A tyrosine on a helix of the target, a TusA-related sulfurtransferase from Bacillales, lay against CDR2 of the starting nanobody. Every structure and binding effect described here came from computation, not experiment.

Target: MSETILHNEEETVLDALGEVCPYPLLKVQMAMEGVKSGGILRVHFDCGKATETIPEWAKEDGHEQLSLEEHGDQWTIRLRKKAE

Starting binder: QVQLQESGGGLVQAGGSLRLSCAASGNTSSIYAMGWYRQAPGKEREFVAGILDDRGVYADSVKGRFTISRDNAKNTVYLQMNSLKPEDTAVYYCAALGRIGRRFYWGQGTQVTVSS

Backbone model:
């Protein structure tokens, strides 16, 4: 697809590696409050249960899941903060 | 309704320590987690630390220097701030995350000023 002239995909990076569940989710919930409307939160985590709990929470709270990538025993999820 | 009251802010020299307190009152059974945010002049409010049960999570910028804790009997959380830097200068806000509706409740803020 052609590039967008005004590509401005800001990401807030959240490091949740080494956090046992449910603390990656807690960290996401609290960090998302500081993300501006439409902004992207990129989260790195290595607790397998969080592959389920973070997407579930994001859907319930109205955020958009953009991607979920697995890299060995770690994952990266990208969430777009809901408008408002 | 949940009310949050911060205390413990002030002026401190770089390298010093300060402890903030936040007492929650009202419908405290509705609180899921508590934490601290800060806002420096000209910047957006940013996450500092949060606590669920007795375990804290921290922003990278404060990890190893700040410790969040709670007194379960009193619905009070604390932020112990060590090795303070001028960059830590901000208004610090206590926050509570509600169990239902994911509502955040905010205190009025307490000023922390770290001088060189």
């Amino acid at each position: 697809m052609s590039e967008t002239i005004l590509h401005n995909e800001e990401e807030t990076v959240l490091d949740a590696l080494g956090e046992v569940c449910p603390y990656p989710l807690l960290k996401v919930q609290m960090a998302m409050e500081g993300v501006k409307s439409g902004g992207i939160l990129r989260v790195h985590f290595d607790c397998g249960k969080a592959t389920e709990t973070i997407p579930e929470w994001a859907k319930e709270d109205g955020h958009e899941q953009l991607s979920l990538e697995e890299h060995g025993d770690q994952w990266t999820i990208r969430l777009r903060k809901k408008a408002e | 309704q949940v009310q949050l009251q911060e205390s413990g802010g002030g002026l401190v020299q770089a390298g010093g320590s300060l402890r903030l307190s936040c007492a929650a009152s009202g419908n405290t059974s509705s609180i899921y987690a508590m934490g601290w945010y800060r806002q420096a002049p000209g910047k957006e409010r940013e996450f500092v630390a949060g606590i669920l049960d007795d375990r804290g999570v921290y922003a990278d910028s404060v990890k190893g220097r700040f410790t969040i804790s709670r007194d379960n009997a009193k619905n009070t959380v604390y932020l112990q701030m060590n090795s303070l830097k001028p960059e830590d200068t901000a208004v610090y806000y206590c926050a509570a995350l509600g169990r239902i509706g994911r509502r955040f409740y905010w205190g009025q803020g307490t000023q922390v000023t770290v001088s060189s």

Numbering runs sequentially along each chain, not by an antibody scheme. The tyrosine was the target's Tyr23, and its helix continued through Leu26, Lys27, Gln29, Met30 and Glu33. The binder's framework residues Tyr37 and Phe47 rested on that Met30. Below, substituted residues are the binder's and their contact partners the target's. The reference is the best design so far, initially the starting binder.

## Trial 1

The substitutions were p.Leu52Pro, p.Arg55Ala and p.Arg102Asn. In CDR2, Leu52 had lain against Tyr23, hydrogen-bonding through its backbone, and Arg55 had touched Tyr23 and salt-bridged Glu19. In CDR3, Arg102 had grazed Trp57 and Asp61. The variant was predicted to underperform the reference badly. In a changed pose, Asn102 hydrogen-bonded to Gln29 and Glu56, but Pro52 lost its hydrogen bond and Ala55 had no stable partner, suggesting weakened CDR2 anchoring.

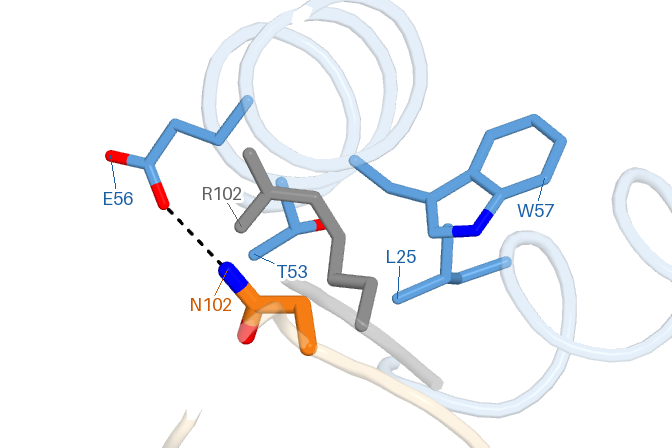
p.Arg102Asn near target Glu56 and Trp57, with the old binder overlaid on the new pose (old side chain gray, new orange, target blue). Here and below, any dashes link polar atoms that lie close in one sampled model; the text goes by what most predictions agree on, which may be fewer bonds.

## Trial 2

p.Gly35Leu (CDR1) and p.Gly50Tyr (CDR2) replaced glycines that had brushed Met30. The predicted grip was far looser. No reliable pose emerged; added bulk may have filled the space that methionine needed.

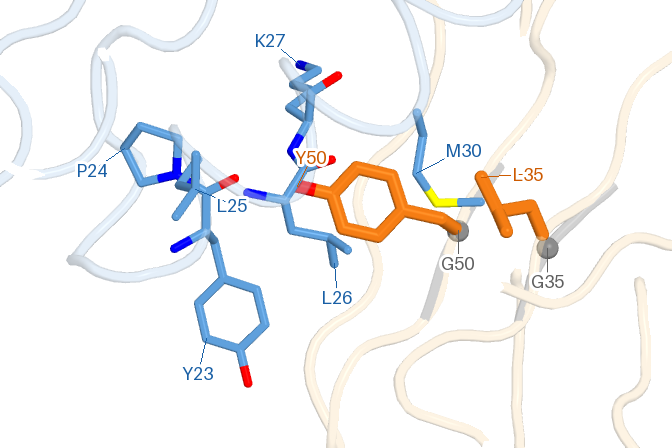
p.Gly50Tyr and p.Gly35Leu overlaid on the earlier pose, near target Leu26, Lys27 and Met30.

## Trial 3

p.Leu52Met and p.Arg102Tyr changed one residue against Tyr23 and another just reaching Trp57 and Asp61. The modelled complex suggested tighter binding, and this became the reference. Met52 kept leucine's contacts, Tyr102 settled against Gln29 and Trp57, and the binder's Tyr32 gained a hydrogen bond to Gln29. Aromatic packing on tryptophan plausibly helped, though neither substitution was tested alone.

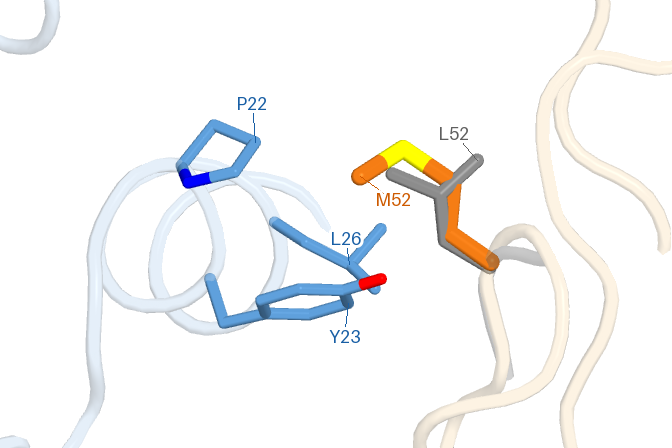
p.Leu52Met beside target Pro22, Tyr23 and Leu26.

## Trial 4

p.Ala33Ser altered a CDR1 residue skimming Leu26, and p.Arg55Tyr one resting on Tyr23. The binder showed a large loss of predicted affinity. The pose shifted: Ser33 grazed Pro22, Tyr55 found no lasting partner, and the binder's Met52 hydrogen bond and Val57 contact with Tyr23 vanished. A hydroxyl beside the nonpolar Leu26 may have been unwelcome.

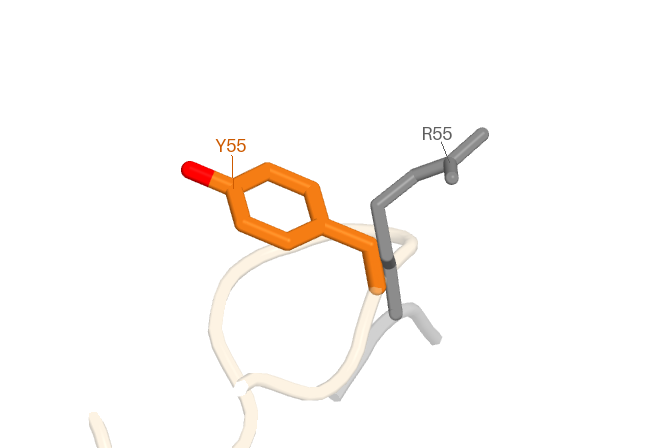
p.Arg55Tyr, with the old binder overlaid on the new pose and no target residue near enough to draw.

## Trial 5

p.Arg55Tyr, again replacing a Tyr23 contact, was paired with p.Tyr32Gln in CDR1, where tyrosine had hydrogen-bonded to Gln29. Computed affinity stayed about where it was, and the reference stood. Tyr55 now lay against Val20 and Tyr23, hydrogen-bonding to Glu19 and the Val20 backbone. The binder's Met52 reached Leu26, and its Tyr102 reached Glu60 and Asp61. Looser contacts with Gln29 and lost ones with Tyr23 apparently offset these gains.

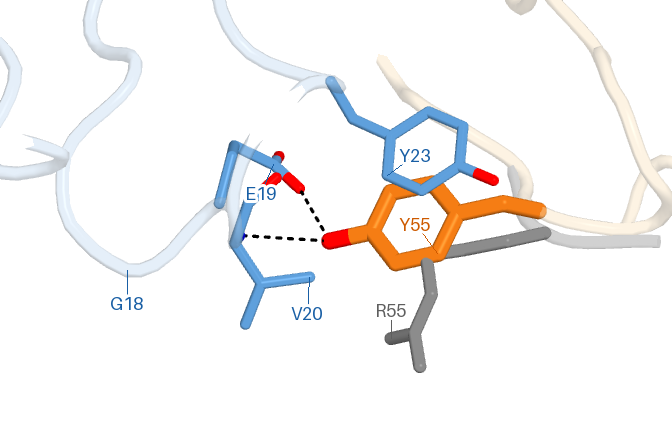
p.Arg55Tyr beside target Glu19, Val20 and Tyr23.

## Trial 6

p.Arg55Leu and p.Leu97Asn (CDR3) replaced residues lying on Tyr23 and Gln29, respectively. Interaction was predicted to be strongly disfavoured. The binder could not be placed reliably. Leucine offers no side-chain bond to Glu19, and asparagine less nonpolar surface to Gln29; either might have mattered.

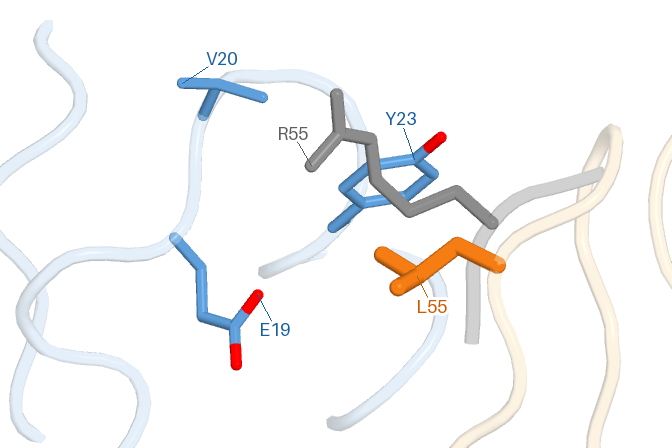
p.Arg55Leu near target Glu19, Val20 and Tyr23.

## Trial 7

p.Tyr32Trp, p.Arg55Phe and p.Tyr102Arg changed residues contacting Gln29, Tyr23, and Gln29 with Trp57, respectively. In prediction, the variant fell far short of the reference. Its placement was uncertain, but losing both tyrosines around Gln29 may have contributed.

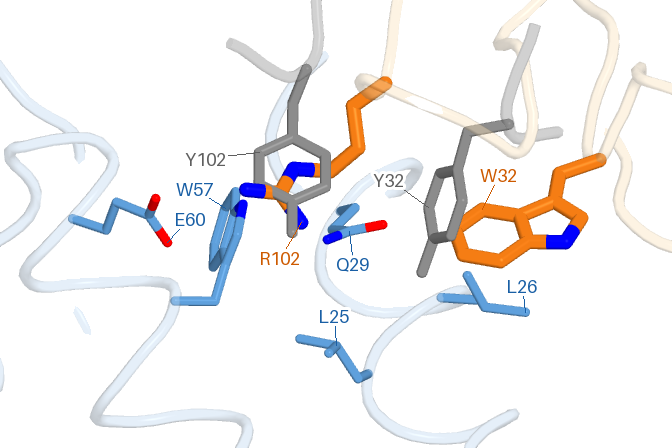
p.Tyr102Arg and p.Tyr32Trp near target Gln29, Trp57 and Glu60.

## Trial 8

p.Gly50Tyr, p.Met52Tyr and p.Phe104Asn (CDR3) altered residues beside Met30, Tyr23 and Glu33, respectively. The modelled grip was much looser, without a dependable pose. Two new rings could have crowded the helix while asparagine removed packing against Glu33.

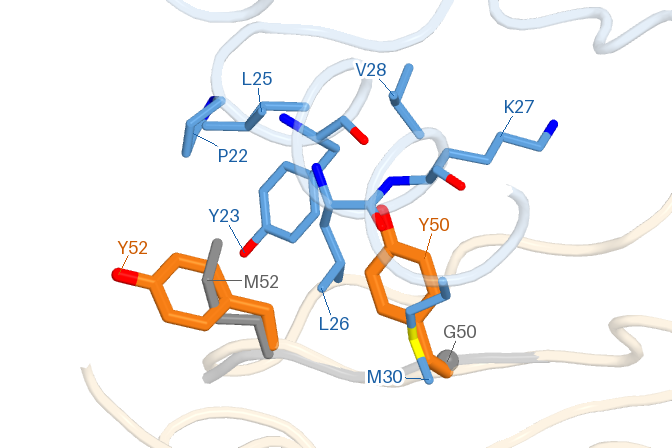
p.Met52Tyr and p.Gly50Tyr overlaid on the earlier pose, near target Tyr23, Leu26 and Met30.

## Trial 9

p.Met34Trp (CDR1) and p.Gly50Tyr enlarged two residues that had lightly touched Met30. The model suggested greatly loosened binding and left the pose unresolved. Crowding was again plausible, though tryptophan at this usually inward-facing position might also have strained the nanobody's core.

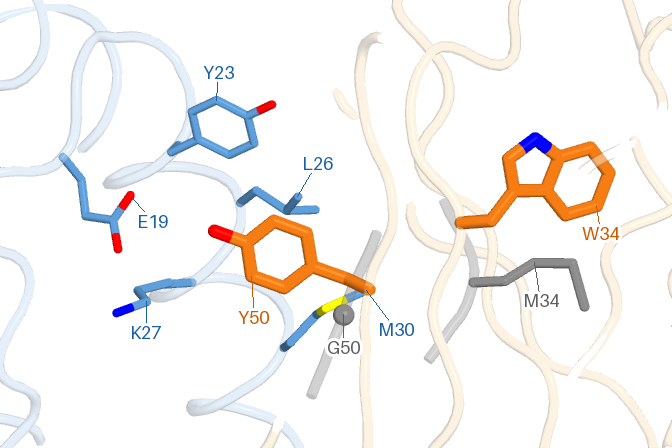
p.Gly50Tyr and p.Met34Trp near target Leu26, Lys27 and Met30.

## Trial 10

p.Tyr32Gln, p.Met52Arg and p.Arg55Tyr replaced a hydrogen-bond partner of Gln29 and two residues against Tyr23. The binder showed a gain in predicted affinity and became the reference. Gln32 only brushed Gln29, while Tyr55 and Tyr102 made the contacts seen in trial 5. Arg52 lay on Tyr23 without the backbone hydrogen bond, and the binder's Phe104 reached Met30.

Only p.Met52Arg separated this variant from trial 5, so arginine made the difference in this background. Its long, cationic side chain may suit the aromatic ring, although the contacts did not establish that.

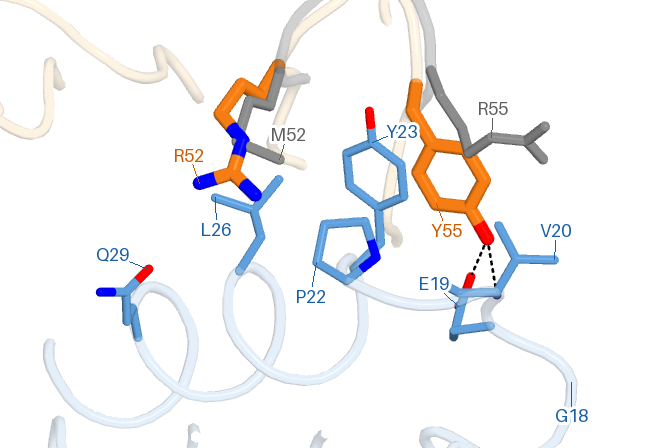
p.Arg55Tyr and p.Met52Arg beside target Glu19, Val20 and Tyr23.

## Trial 11

p.Arg52Ser and p.Tyr55Arg replaced both residues on Tyr23, the latter also bonded to Glu19 and Val20. Predicted affinity fell sharply. Ser52 made a backbone hydrogen bond to Tyr23, and Arg55 touched that ring and salt-bridged Glu19. These apparently could not replace the lost packing at position 52 and contacts with Val20.

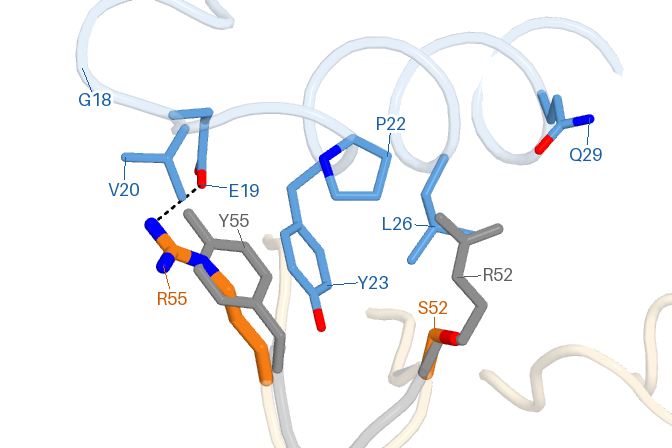
p.Tyr55Arg and p.Arg52Ser beside target Glu19, Val20 and Tyr23.

## Trial 12

The substitutions were p.Gly35Ser, p.Val57Phe (CDR2) and p.Phe104Ile. Gly35 had skimmed Met30, Val57 had rested on Leu26 and Lys27, and Phe104 on Met30 and Glu33. Interaction was computed to be heavily disfavoured. No trustworthy pose resulted, perhaps because all three reshaped the surface cradling the helix.

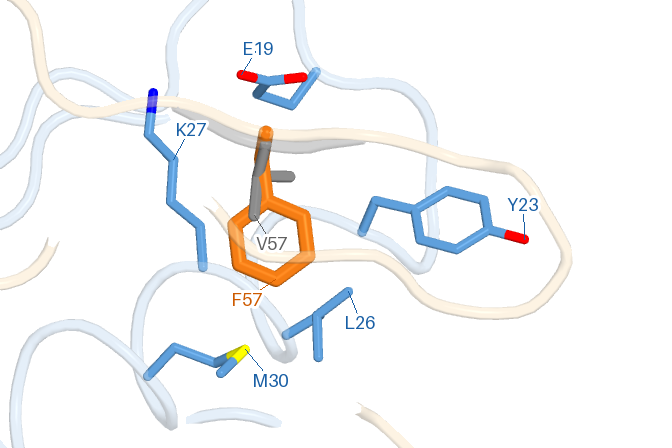
p.Val57Phe overlaid on the earlier pose, near target Tyr23, Leu26 and Lys27.

## Trial 13

p.Gly50Ser changed the glycine near Met30, and p.Tyr102Arg a residue touching Trp57 and Asp61 and hydrogen-bonding to Glu60. The variant was predicted to do far worse than the reference, and its placement was unreliable. Arg102 had permitted a pose in the starting binder, which cast some suspicion on even serine at position 50.

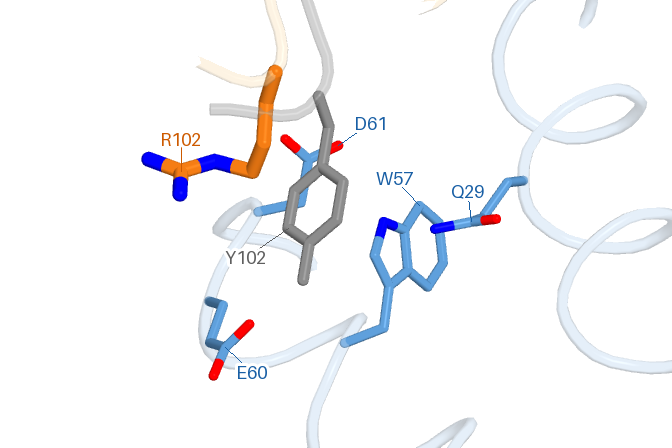
p.Tyr102Arg overlaid on the earlier pose, near target Trp57, Glu60 and Asp61.

## Trial 14

p.Ile51Leu and p.Tyr58Arg in CDR2 accompanied p.Leu97Phe. Ile51 had grazed Leu26, Tyr58 had hydrogen-bonded through its backbone to Lys27, and Leu97 had lain on Gln29. The expected grip was far looser. With no settled pose, contacts offered no explanation, though arginine near Lys27 might have been repelled.

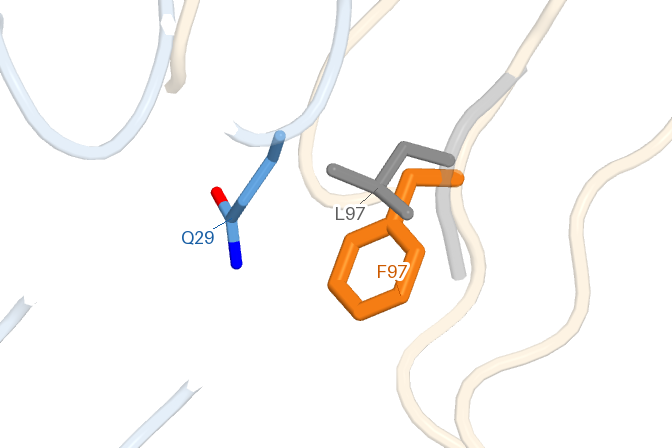
p.Leu97Phe overlaid on the earlier pose, near target Gln29.

## Trial 15

p.Gly50Glu altered the neighbour of Met30, and p.Tyr55Phe the hydrogen-bond partner of Glu19 and Val20. Modelling suggested much weaker binding and gave no credible pose. Burying a charge beside methionine or losing the tyrosine hydroxyl could each have been costly.

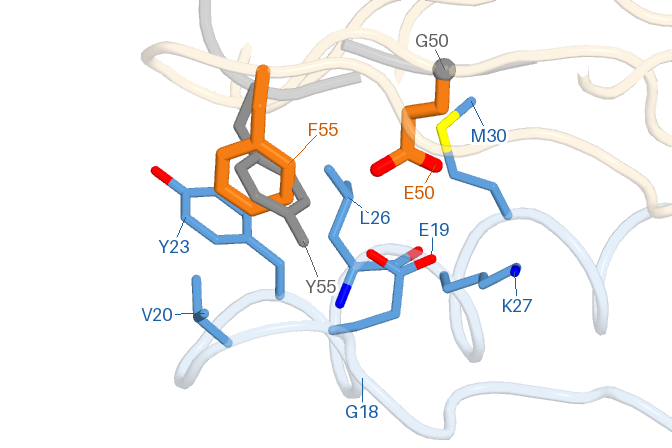
p.Tyr55Phe and p.Gly50Glu overlaid on the earlier pose, near target Glu19, Val20 and Met30.

## Trial 16

p.Arg52Trp, p.Asp53Val and p.Tyr55Val changed three CDR2 residues at Tyr23, though Asp53 had only brushed it. The binder showed a steep loss of computed affinity and no clear pose. Valine at 55 presumably could not reproduce tyrosine's reach or its bonds to Glu19 and Val20.

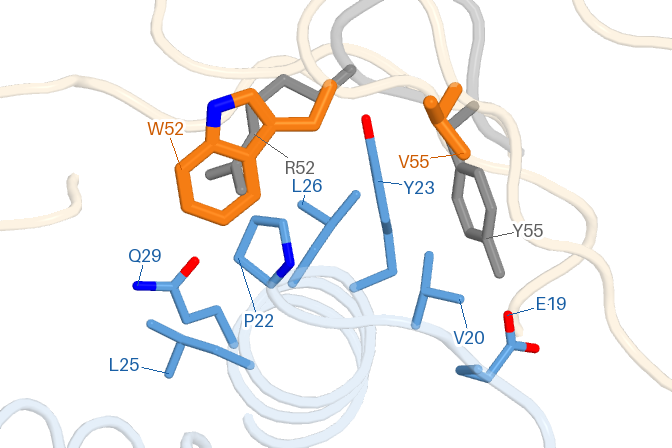
p.Tyr55Val and p.Arg52Trp near target Glu19, Val20 and Tyr23.

## The resulting design

The best design came from trial 10 and carried p.Tyr32Gln, p.Leu52Arg, p.Arg55Tyr and p.Arg102Tyr. It was predicted to bind far better than the starting binder, with a confidently modelled interface.

Final binder: QVQLQESGGGLVQAGGSLRLSCAASGNTSSIQAMGWYRQAPGKEREFVAGIRDDYGVYADSVKGRFTISRDNAKNTVYLQMNSLKPEDTAVYYCAALGRIGYRFYWGQGTQVTVSS

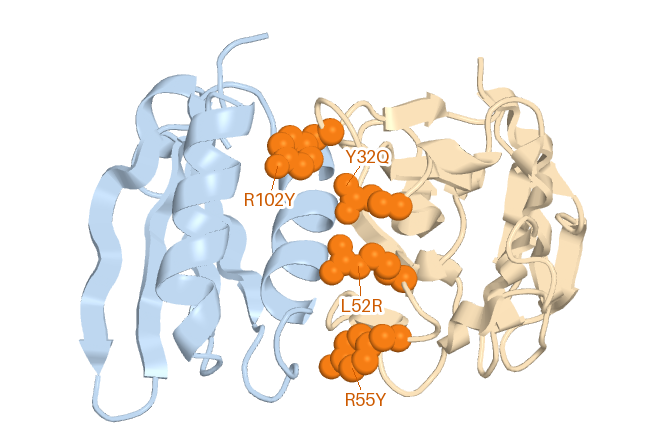
The final complex, target pale blue and binder pale orange, with side chains differing from the start as orange spheres.

## What the target wanted

The predictions favoured a binder with arginine at 52 against the target's Tyr23, and tyrosines at 55, bonding to Glu19 and Val20, and at 102, meeting Trp57, Glu60 and Asp61. Tyr55 depended on context, appearing in an improved design only alongside Gln32 and Arg52.

The binder's aromatic Tyr37, Phe47, Phe104 and Trp106 covered the target's Met30 and Glu33 region. Its aliphatic Val57 and Leu97 met Leu26, Lys27 and Gln29, and its Tyr58 backbone bonded to Lys27.

The predictions argued against replacing the binder's Gly35 or Gly50 near the target's Met30, putting small or bulky aromatic residues at 52, or using nonpolar ones at 55. These cautions remain inferences, since each such substitution came with others.